# Nanobody variants against a Chryseobacterium glutathione synthase

The target is a Chryseobacterium protein annotated as glutathione synthase, and the sequence used here may be a single domain of it.

Target sequence: MLNKNFTKAEFVLNNENQYQLEYSIEEIGQGSNLTIERKKENGEFETIQAIITRLNDRIFIKWSEPFDGRLIFEN

Starting nanobody: EVQLVESGGGLVQPGGSLTLSCAASGFTFSDNAMAWYRQAPGKKRELVAYILVSGRLIYMKSVKGRFTISRDNAKNSVYLQMNSLRAEDTAVYYCAANFLERRKTYWGQGTLVTVSS

Predicted structure:
């Protein structure tokens, strides 16, 4: 299992005014085994159920607000 | 207060090149992700490219390899270098700034790019 840290600065607002992260399948794989974890104030991680969508070779991760966290995935 | 002013649009032949500029004012430019979007007649506005605060670049598939987004924080400006232009690139191009804390995107008024023989 691999992981990739991100901060809230990696979020963008899409055309529908939703917060999303965007990655390629080259970066994180097909996304079928993707786990999203949010970093809590105490430094611990918690699993969240983000909306994951796919278009072509891009994977989109949507949430109600930007956050610091990590992706856990298989390459 | 927040202002984004695009320039550099015009008429260009297929295969040609054009540079779009966006001058930003009224906010701390270096703190915001910037984007170019475009809207062709009768179509929804679509993302062309992002440049994130981190410097990470994201391009739509149809422009990757032909277009380059860049920013100059000292000039509060973002640019779109468009090469190998095609008829399907004809659109009004909009500069956008993402304000994540406000959940708001600010838009310029757009600059028209026409690719035609």
């Amino acid at each position: 299992m691999l992981n990739k840290n991100f901060t809230k600065a990696e979020f963008v607002l899409n055309n529908e005014n939703q917060y999303q992260l965007e990655y390629s399948i080259e970066e994180i794989g097909q996304g079928s085994n993707l786990t999203i974890e949010r970093k809590k104030e105490n430094g611990e991680f918690e699993t969240i159920q983000a909306i994951i969508t796919r278009l072509n070779d891009r994977i989109f991760i949507k949430w109600s607000e930007p956050f610091d966290g990590r992706l856990i995935f298989e390459n | 207060e927040v202002q984004l002013v695009e320039s550099g649009g015009g008429l260009v032949q297929p295969g040609g090149s054009l540079t779009l500029s966006c001058a930003a004012s009224g906010f701390t430019f270096s703190d915001n992700a910037m984007a170019w979007y475009r809207q062709a007649p009768g179509k929804k506005r679509e993302l062309v490219a992002y440049i994130l605060v981190s410097g990470r670049l994201i391009y739509m598939k149809s422009v990757k390899g032909r277009f380059t987004i860049s920013r100059d924080n000292a000039k509060n400006s973002v640019y779109l270098q468009m090469n190998s232009l095609r008829a399907e690139d004809t659109a009004v191009y909009y500069c956008a700034a993402n304000f994540l804390e406000r959940r708001k995107t600010y838009w310029g008024q757009g600059t028209l790019v026409t690719v035609s023989s």

The site centres on the target's Val12 and Leu13, two hydrophobic strand residues, and includes Asn15, Asn17, Tyr19 and an acidic group made of Glu10, Glu22 and Glu27. Numbering is sequential along each chain and follows no antibody scheme. All structures and binding outcomes here are computed, and none is measured.

Each variant is compared with the current lead, which at first is the starting nanobody.

## Variant 1: L100I

What happens when Leu100 in CDR3 becomes its isomer, isoleucine?

Prediction: The variant underperforms badly in silico. Leu100 rests against the target's Phe11, Val12, Leu13, Tyr19 and Pro66, and its backbone hydrogen bonds to Tyr19. With isoleucine, no reliable binding arrangement emerges. Since both residues are hydrophobic, shape is the likely cause: isoleucine branches closer to the backbone.

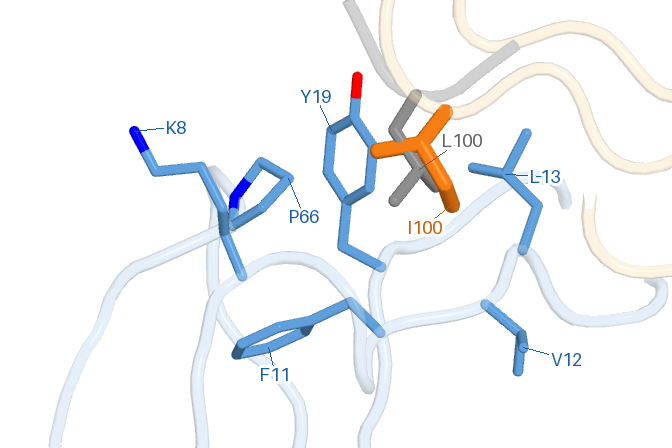
L100I, with the old side chain gray, the new one orange, and target residues including Val12, Leu13 and Tyr19 blue. Each close-up shows one of several predicted models, with close polar atoms joined by dashes; the text follows the consensus of the predictions, so the two can differ.

## Variant 2: S54D

How does aspartate fare in place of Ser54 in CDR2?

Prediction: Predicted affinity is far lower. Ser54 hydrogen bonds to the target's Glu10, whereas the mutant cannot be placed on the target with confidence. The position probably suits a small, neutral hydrogen bond donor, and aspartate is larger, charged and unable to donate.

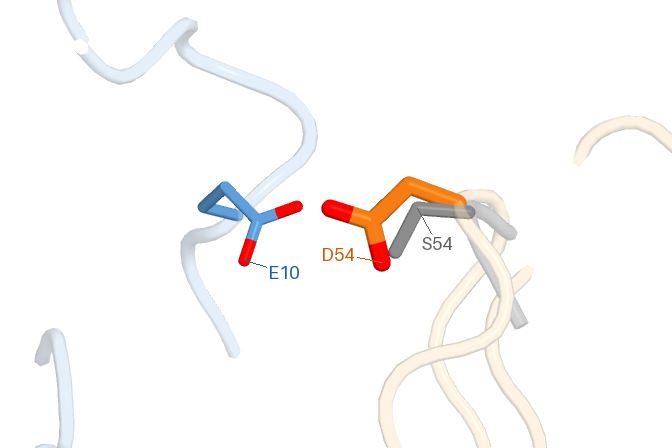
S54D overlaid on the current lead's pose, beside target Glu10.

## Variant 3: N98T

What does threonine do in place of Asn98 in CDR3?

Prediction: The modelled interaction gets weaker. Asn98 lies against the target's Leu13 and hydrogen bonds to its backbone. Threonine keeps the packing without the bond, and the binder's Leu100 also loses contact with Leu13. The reach and geometry of the asparagine amide may matter here.

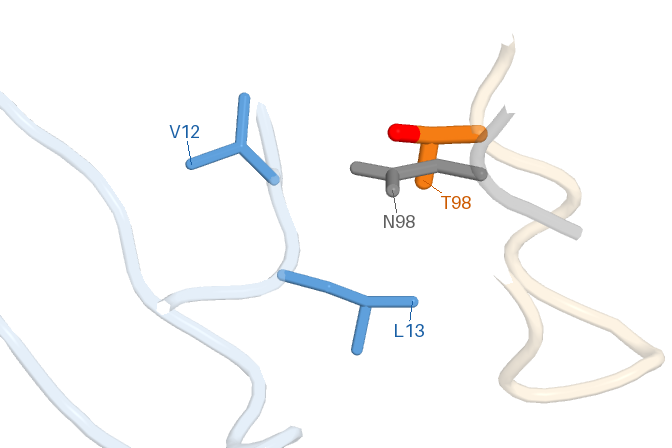
N98T near target Val12 and Leu13.

## Variant 4: R103H

How does histidine compare with Arg103 in CDR3?

Prediction: Histidine outperforms arginine in silico, and R103H enters the current lead. Arg103 hydrogen bonds to the backbone of the target's Asn17 and leans on Tyr19. His103 keeps both interactions, packs against Asn17 and bonds to it through its own backbone as well. A compact ring plausibly settles here more closely than a long, flexible chain.

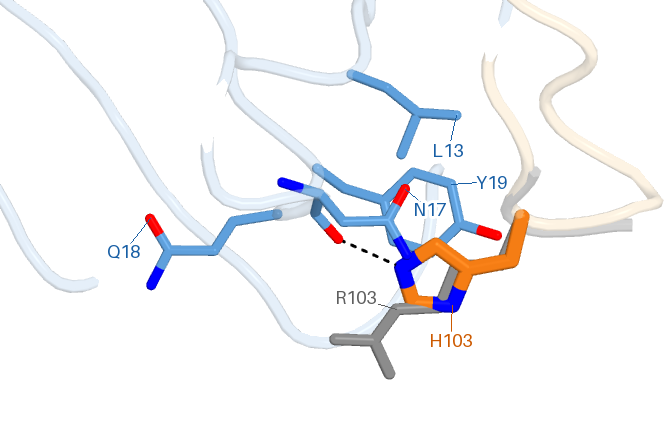
R103H with target Leu13, Asn17, Gln18 and Tyr19.

## Variant 5: A33P

What follows from replacing Ala33 in CDR1 with proline?

Prediction: A33P is predicted to improve binding and is carried forward. Alanine has no consistent contact, while the proline ring reaches the target's Val12. The binder's Val53 and Ser54 now meet target Ala9, with Ser54 adding a hydrogen bond between the two backbones.

In exchange, binder Arg45 loses its backbone bond to target Asn15, and binder Leu100 leaves target Phe11. These scattered changes suggest that proline subtly reseats the nanobody.

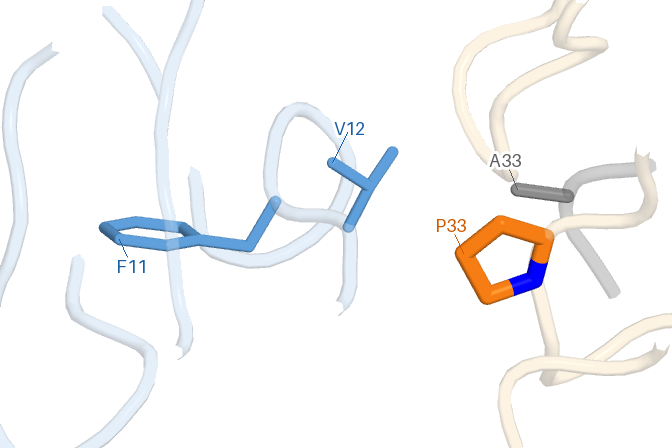
A33P beside target Phe11 and Val12.

## Variant 6: L52Y

What is the effect of tyrosine in place of Leu52 in CDR2?

Prediction: The modelled interaction gets much weaker. Leu52 sits against the target's Glu10 and Val12, and the tyrosine variant yields no dependable complex. The larger, rigid ring may not fit the space that leucine fills.

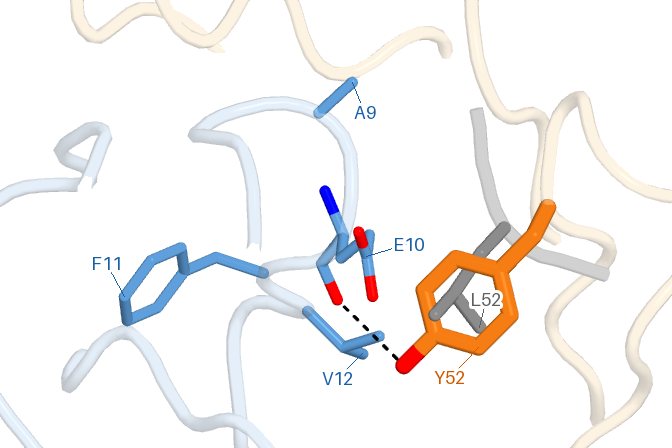
L52Y with target Ala9, Glu10, Phe11 and Val12.

## Variant 7: Y50N

What happens when Tyr50 in CDR2 shrinks to asparagine?

Prediction: Predicted affinity is about the same, and the current lead keeps tyrosine. Tyr50 touches the target's Val12 and hydrogen bonds to the backbone of Leu13, while asparagine only grazes Val12. Those two contacts apparently contribute little overall.

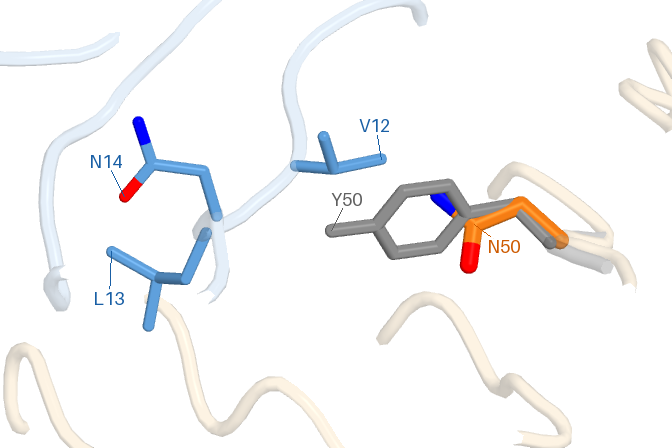
Y50N near target Val12, Leu13 and Asn14.

## Variant 8: Y50F

What if Tyr50 loses only its hydroxyl, becoming phenylalanine?

Prediction: The variant roughly matches the current lead in silico and is not adopted. The ring still meets the target's Val12, but the bond to the Leu13 backbone is gone. A hydrogen bond can be worth little when it merely replaces one to water, which would fit both mutations here.

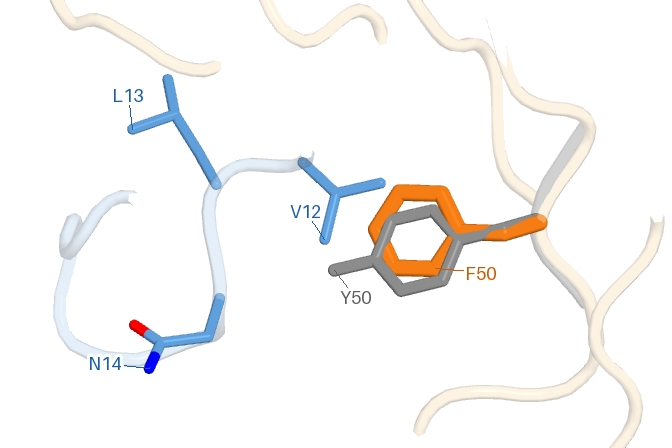
Y50F near target Val12, Leu13 and Asn14.

## Variant 9: F99E

How does a charged glutamate fare in place of Phe99 in CDR3?

Prediction: Modelled binding is essentially unchanged, so phenylalanine stays. Either residue makes only marginal contact with the target's Leu13, which may be why so large a change in chemistry is tolerated.

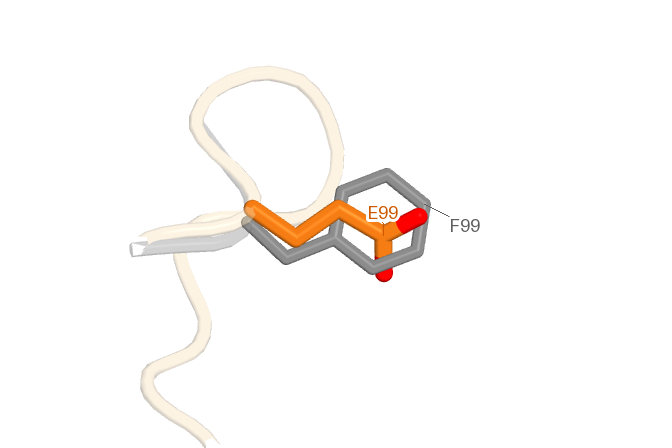
F99E, with no target residue close enough to draw.

## Variant 10: R56K

What happens when Arg56 in CDR2 becomes lysine, another positive residue?

Prediction: R56K is predicted to impair binding. Arg56 forms salt bridges with the target's Glu10 and Glu27, hydrogen bonds to the Glu22 backbone and lies against Tyr23, despite the nearby positive charge of target Arg58.

Lysine retains only the Glu27 bridge and the Glu22 bond, and binder Ser54 loses its bond to Glu10. Arginine's broad guanidinium group seems able to serve more partners at once than a single amine can.

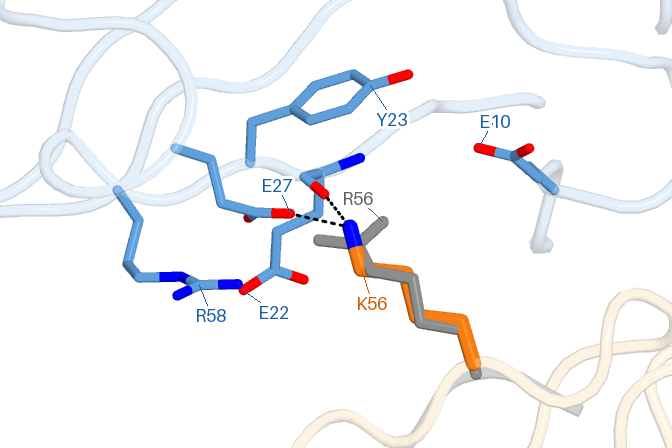
R56K among target Glu10, Glu22, Tyr23, Glu27 and Arg58.

## Variant 11: I58G

What does glycine do in place of Ile58 in CDR2?

Prediction: Computed affinity drops sharply. Ile58 packs against the target's Glu22, and without this side chain no convincing bound structure is found. Lost packing and a more flexible backbone could both contribute.

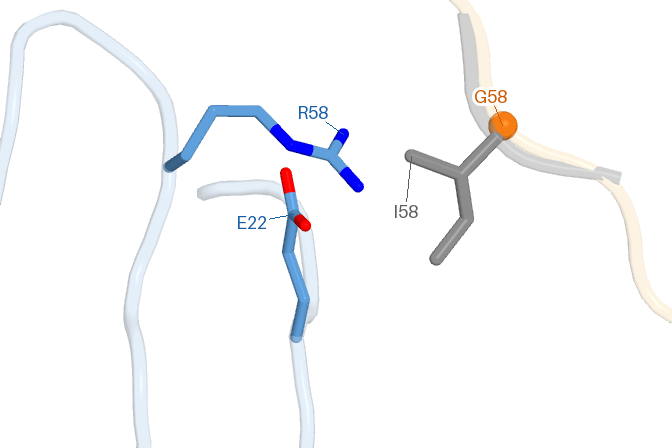
I58G overlaid on the current lead's pose, with target Glu22 and Arg58.

## Variant 12: F99Y

What if Phe99 in CDR3 gains a hydroxyl, becoming tyrosine?

Prediction: Predicted affinity is higher, and F99Y joins R103H and A33P in the current lead. Like phenylalanine, tyrosine only brushes the target's Leu13, so the contacts do not explain the gain.

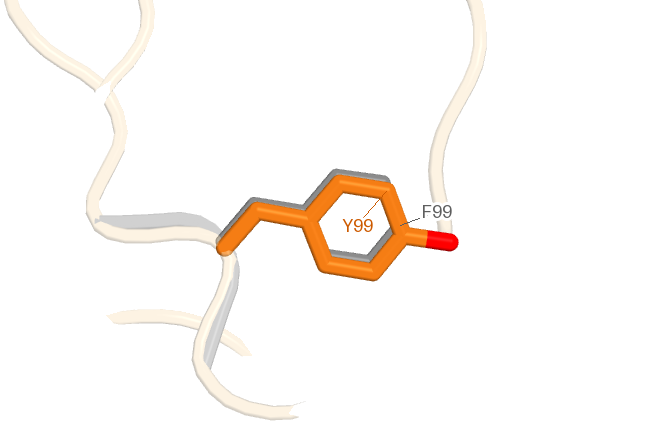
F99Y, with no target residue near enough to show.

## Variant 13: R56F

How does phenylalanine compare with Arg56 in CDR2?

Prediction: It underperforms by a wide margin in silico. The variant has no trustworthy placement on the target. A nonpolar ring cannot reproduce arginine's salt bridges to target Glu10 and Glu27. Together with the milder lysine result, this suggests that both charge and shape count.

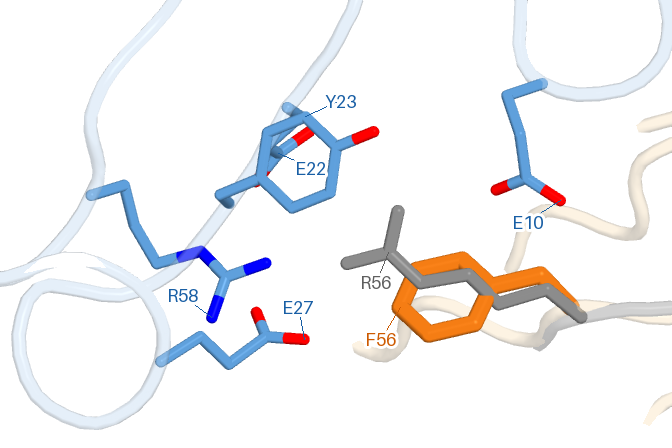
R56F overlaid on the current lead's pose, with target residues including Glu10, Tyr23 and Glu27.

## Variant 14: T105A

What follows from trimming Thr105 in CDR3 to alanine?

Prediction: The modelled interaction weakens. Both residues scarcely reach the target's Leu13 and Asn17, so the contacts leave this unexplained. Threonine might help hold CDR3 in shape.

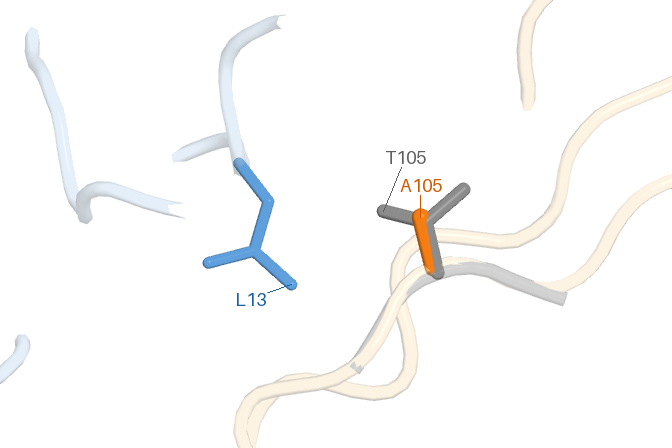
T105A near target Leu13.

## Variant 15: K104R

What does arginine do in place of Lys104 in CDR3?

Prediction: Expected affinity holds about level, and the current lead keeps lysine. The mutation preserves the charge, and either side chain only skims the target's Leu13 and Asn17.

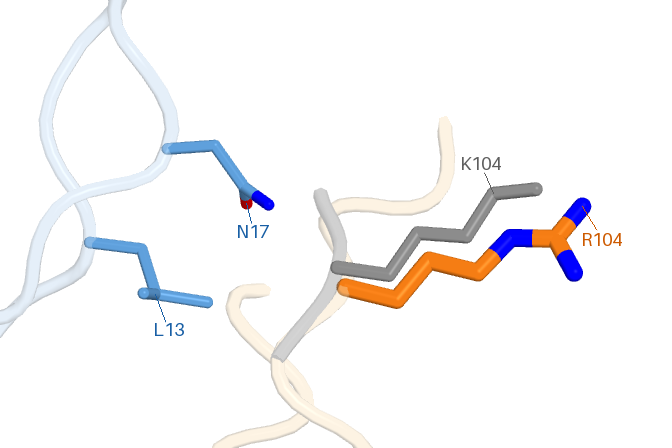
K104R near target Leu13 and Asn17.

## Variant 16: N98S

How does serine fare in place of Asn98 in CDR3?

Prediction: The variant underperforms in silico. Serine keeps both the packing against target Leu13 and the hydrogen bond to its backbone, so no missing contact accounts for the result. With threonine also falling short, asparagine's particular geometry may matter more than simply having the bond.

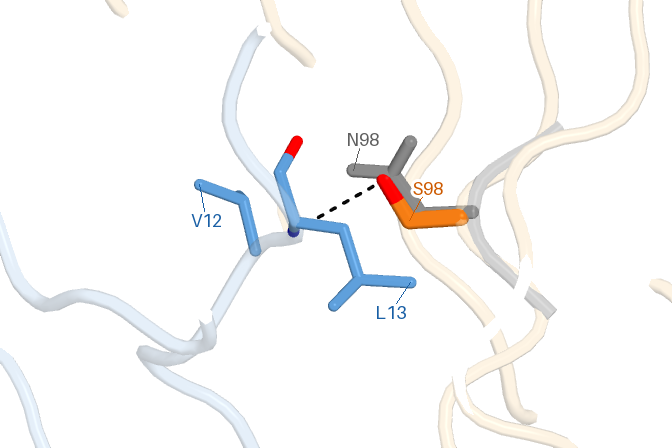
N98S beside target Val12 and Leu13.

## Variant 17: S54K

What happens when Ser54 in CDR2 becomes lysine?

Prediction: S54K is predicted to impair binding severely. Lysine still touches the target's Ala9 but loses serine's hydrogen bonds to Glu10 and the Ala9 backbone. Binder Arg56 also loses its salt bridge to Glu10. A positive charge beside a glutamate looks attractive, yet both lysine and aspartate fare poorly, which points to a need for a small, neutral residue.

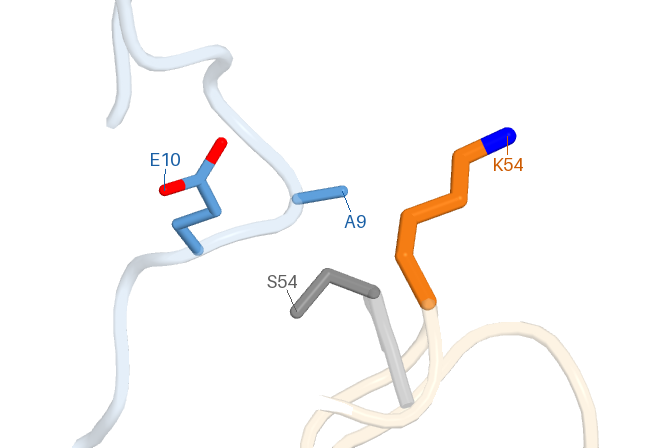
S54K beside target Ala9 and Glu10.

## The final design

The best design is variant 12, carrying A33P, F99Y and R103H. It far outperforms the starting nanobody in silico, and its interface is predicted with confidence.

Final sequence: EVQLVESGGGLVQPGGSLTLSCAASGFTFSDNPMAWYRQAPGKKRELVAYILVSGRLIYMKSVKGRFTISRDNAKNSVYLQMNSLRAEDTAVYYCAANYLERHKTYWGQGTLVTVSS

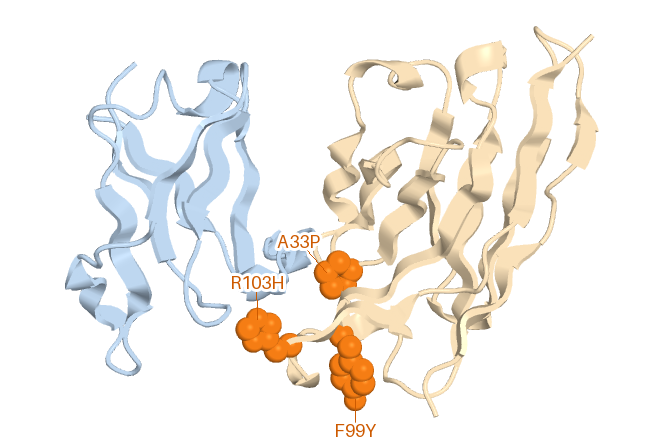
The whole final complex, with the target pale blue, the binder pale orange and the side chains that differ from the start as orange spheres.

## What this target wants from a binder

Around the target's glutamates, the predictions favor a closely fitted CDR2. Arg56 bridges two acids, a small, neutral Ser54 bonds to target Ala9 and Glu10, and the aliphatic Leu52 and Ile58 supply packing.

Along the target's stretch from Val12 to Tyr19, they favor proline at binder position 33, asparagine at 98, leucine at 100 and histidine at 103. Tyr99 and Thr105 are also preferred, though their contacts do not show why. Positions 50 and 104 tolerate the mutations tried.

The predictions argue against charged residues at 54, an aromatic ring at 52 or 56, and glycine at 58. Even conservative mutations call for care at the main contacts, since L100I and R56K both lower predicted affinity.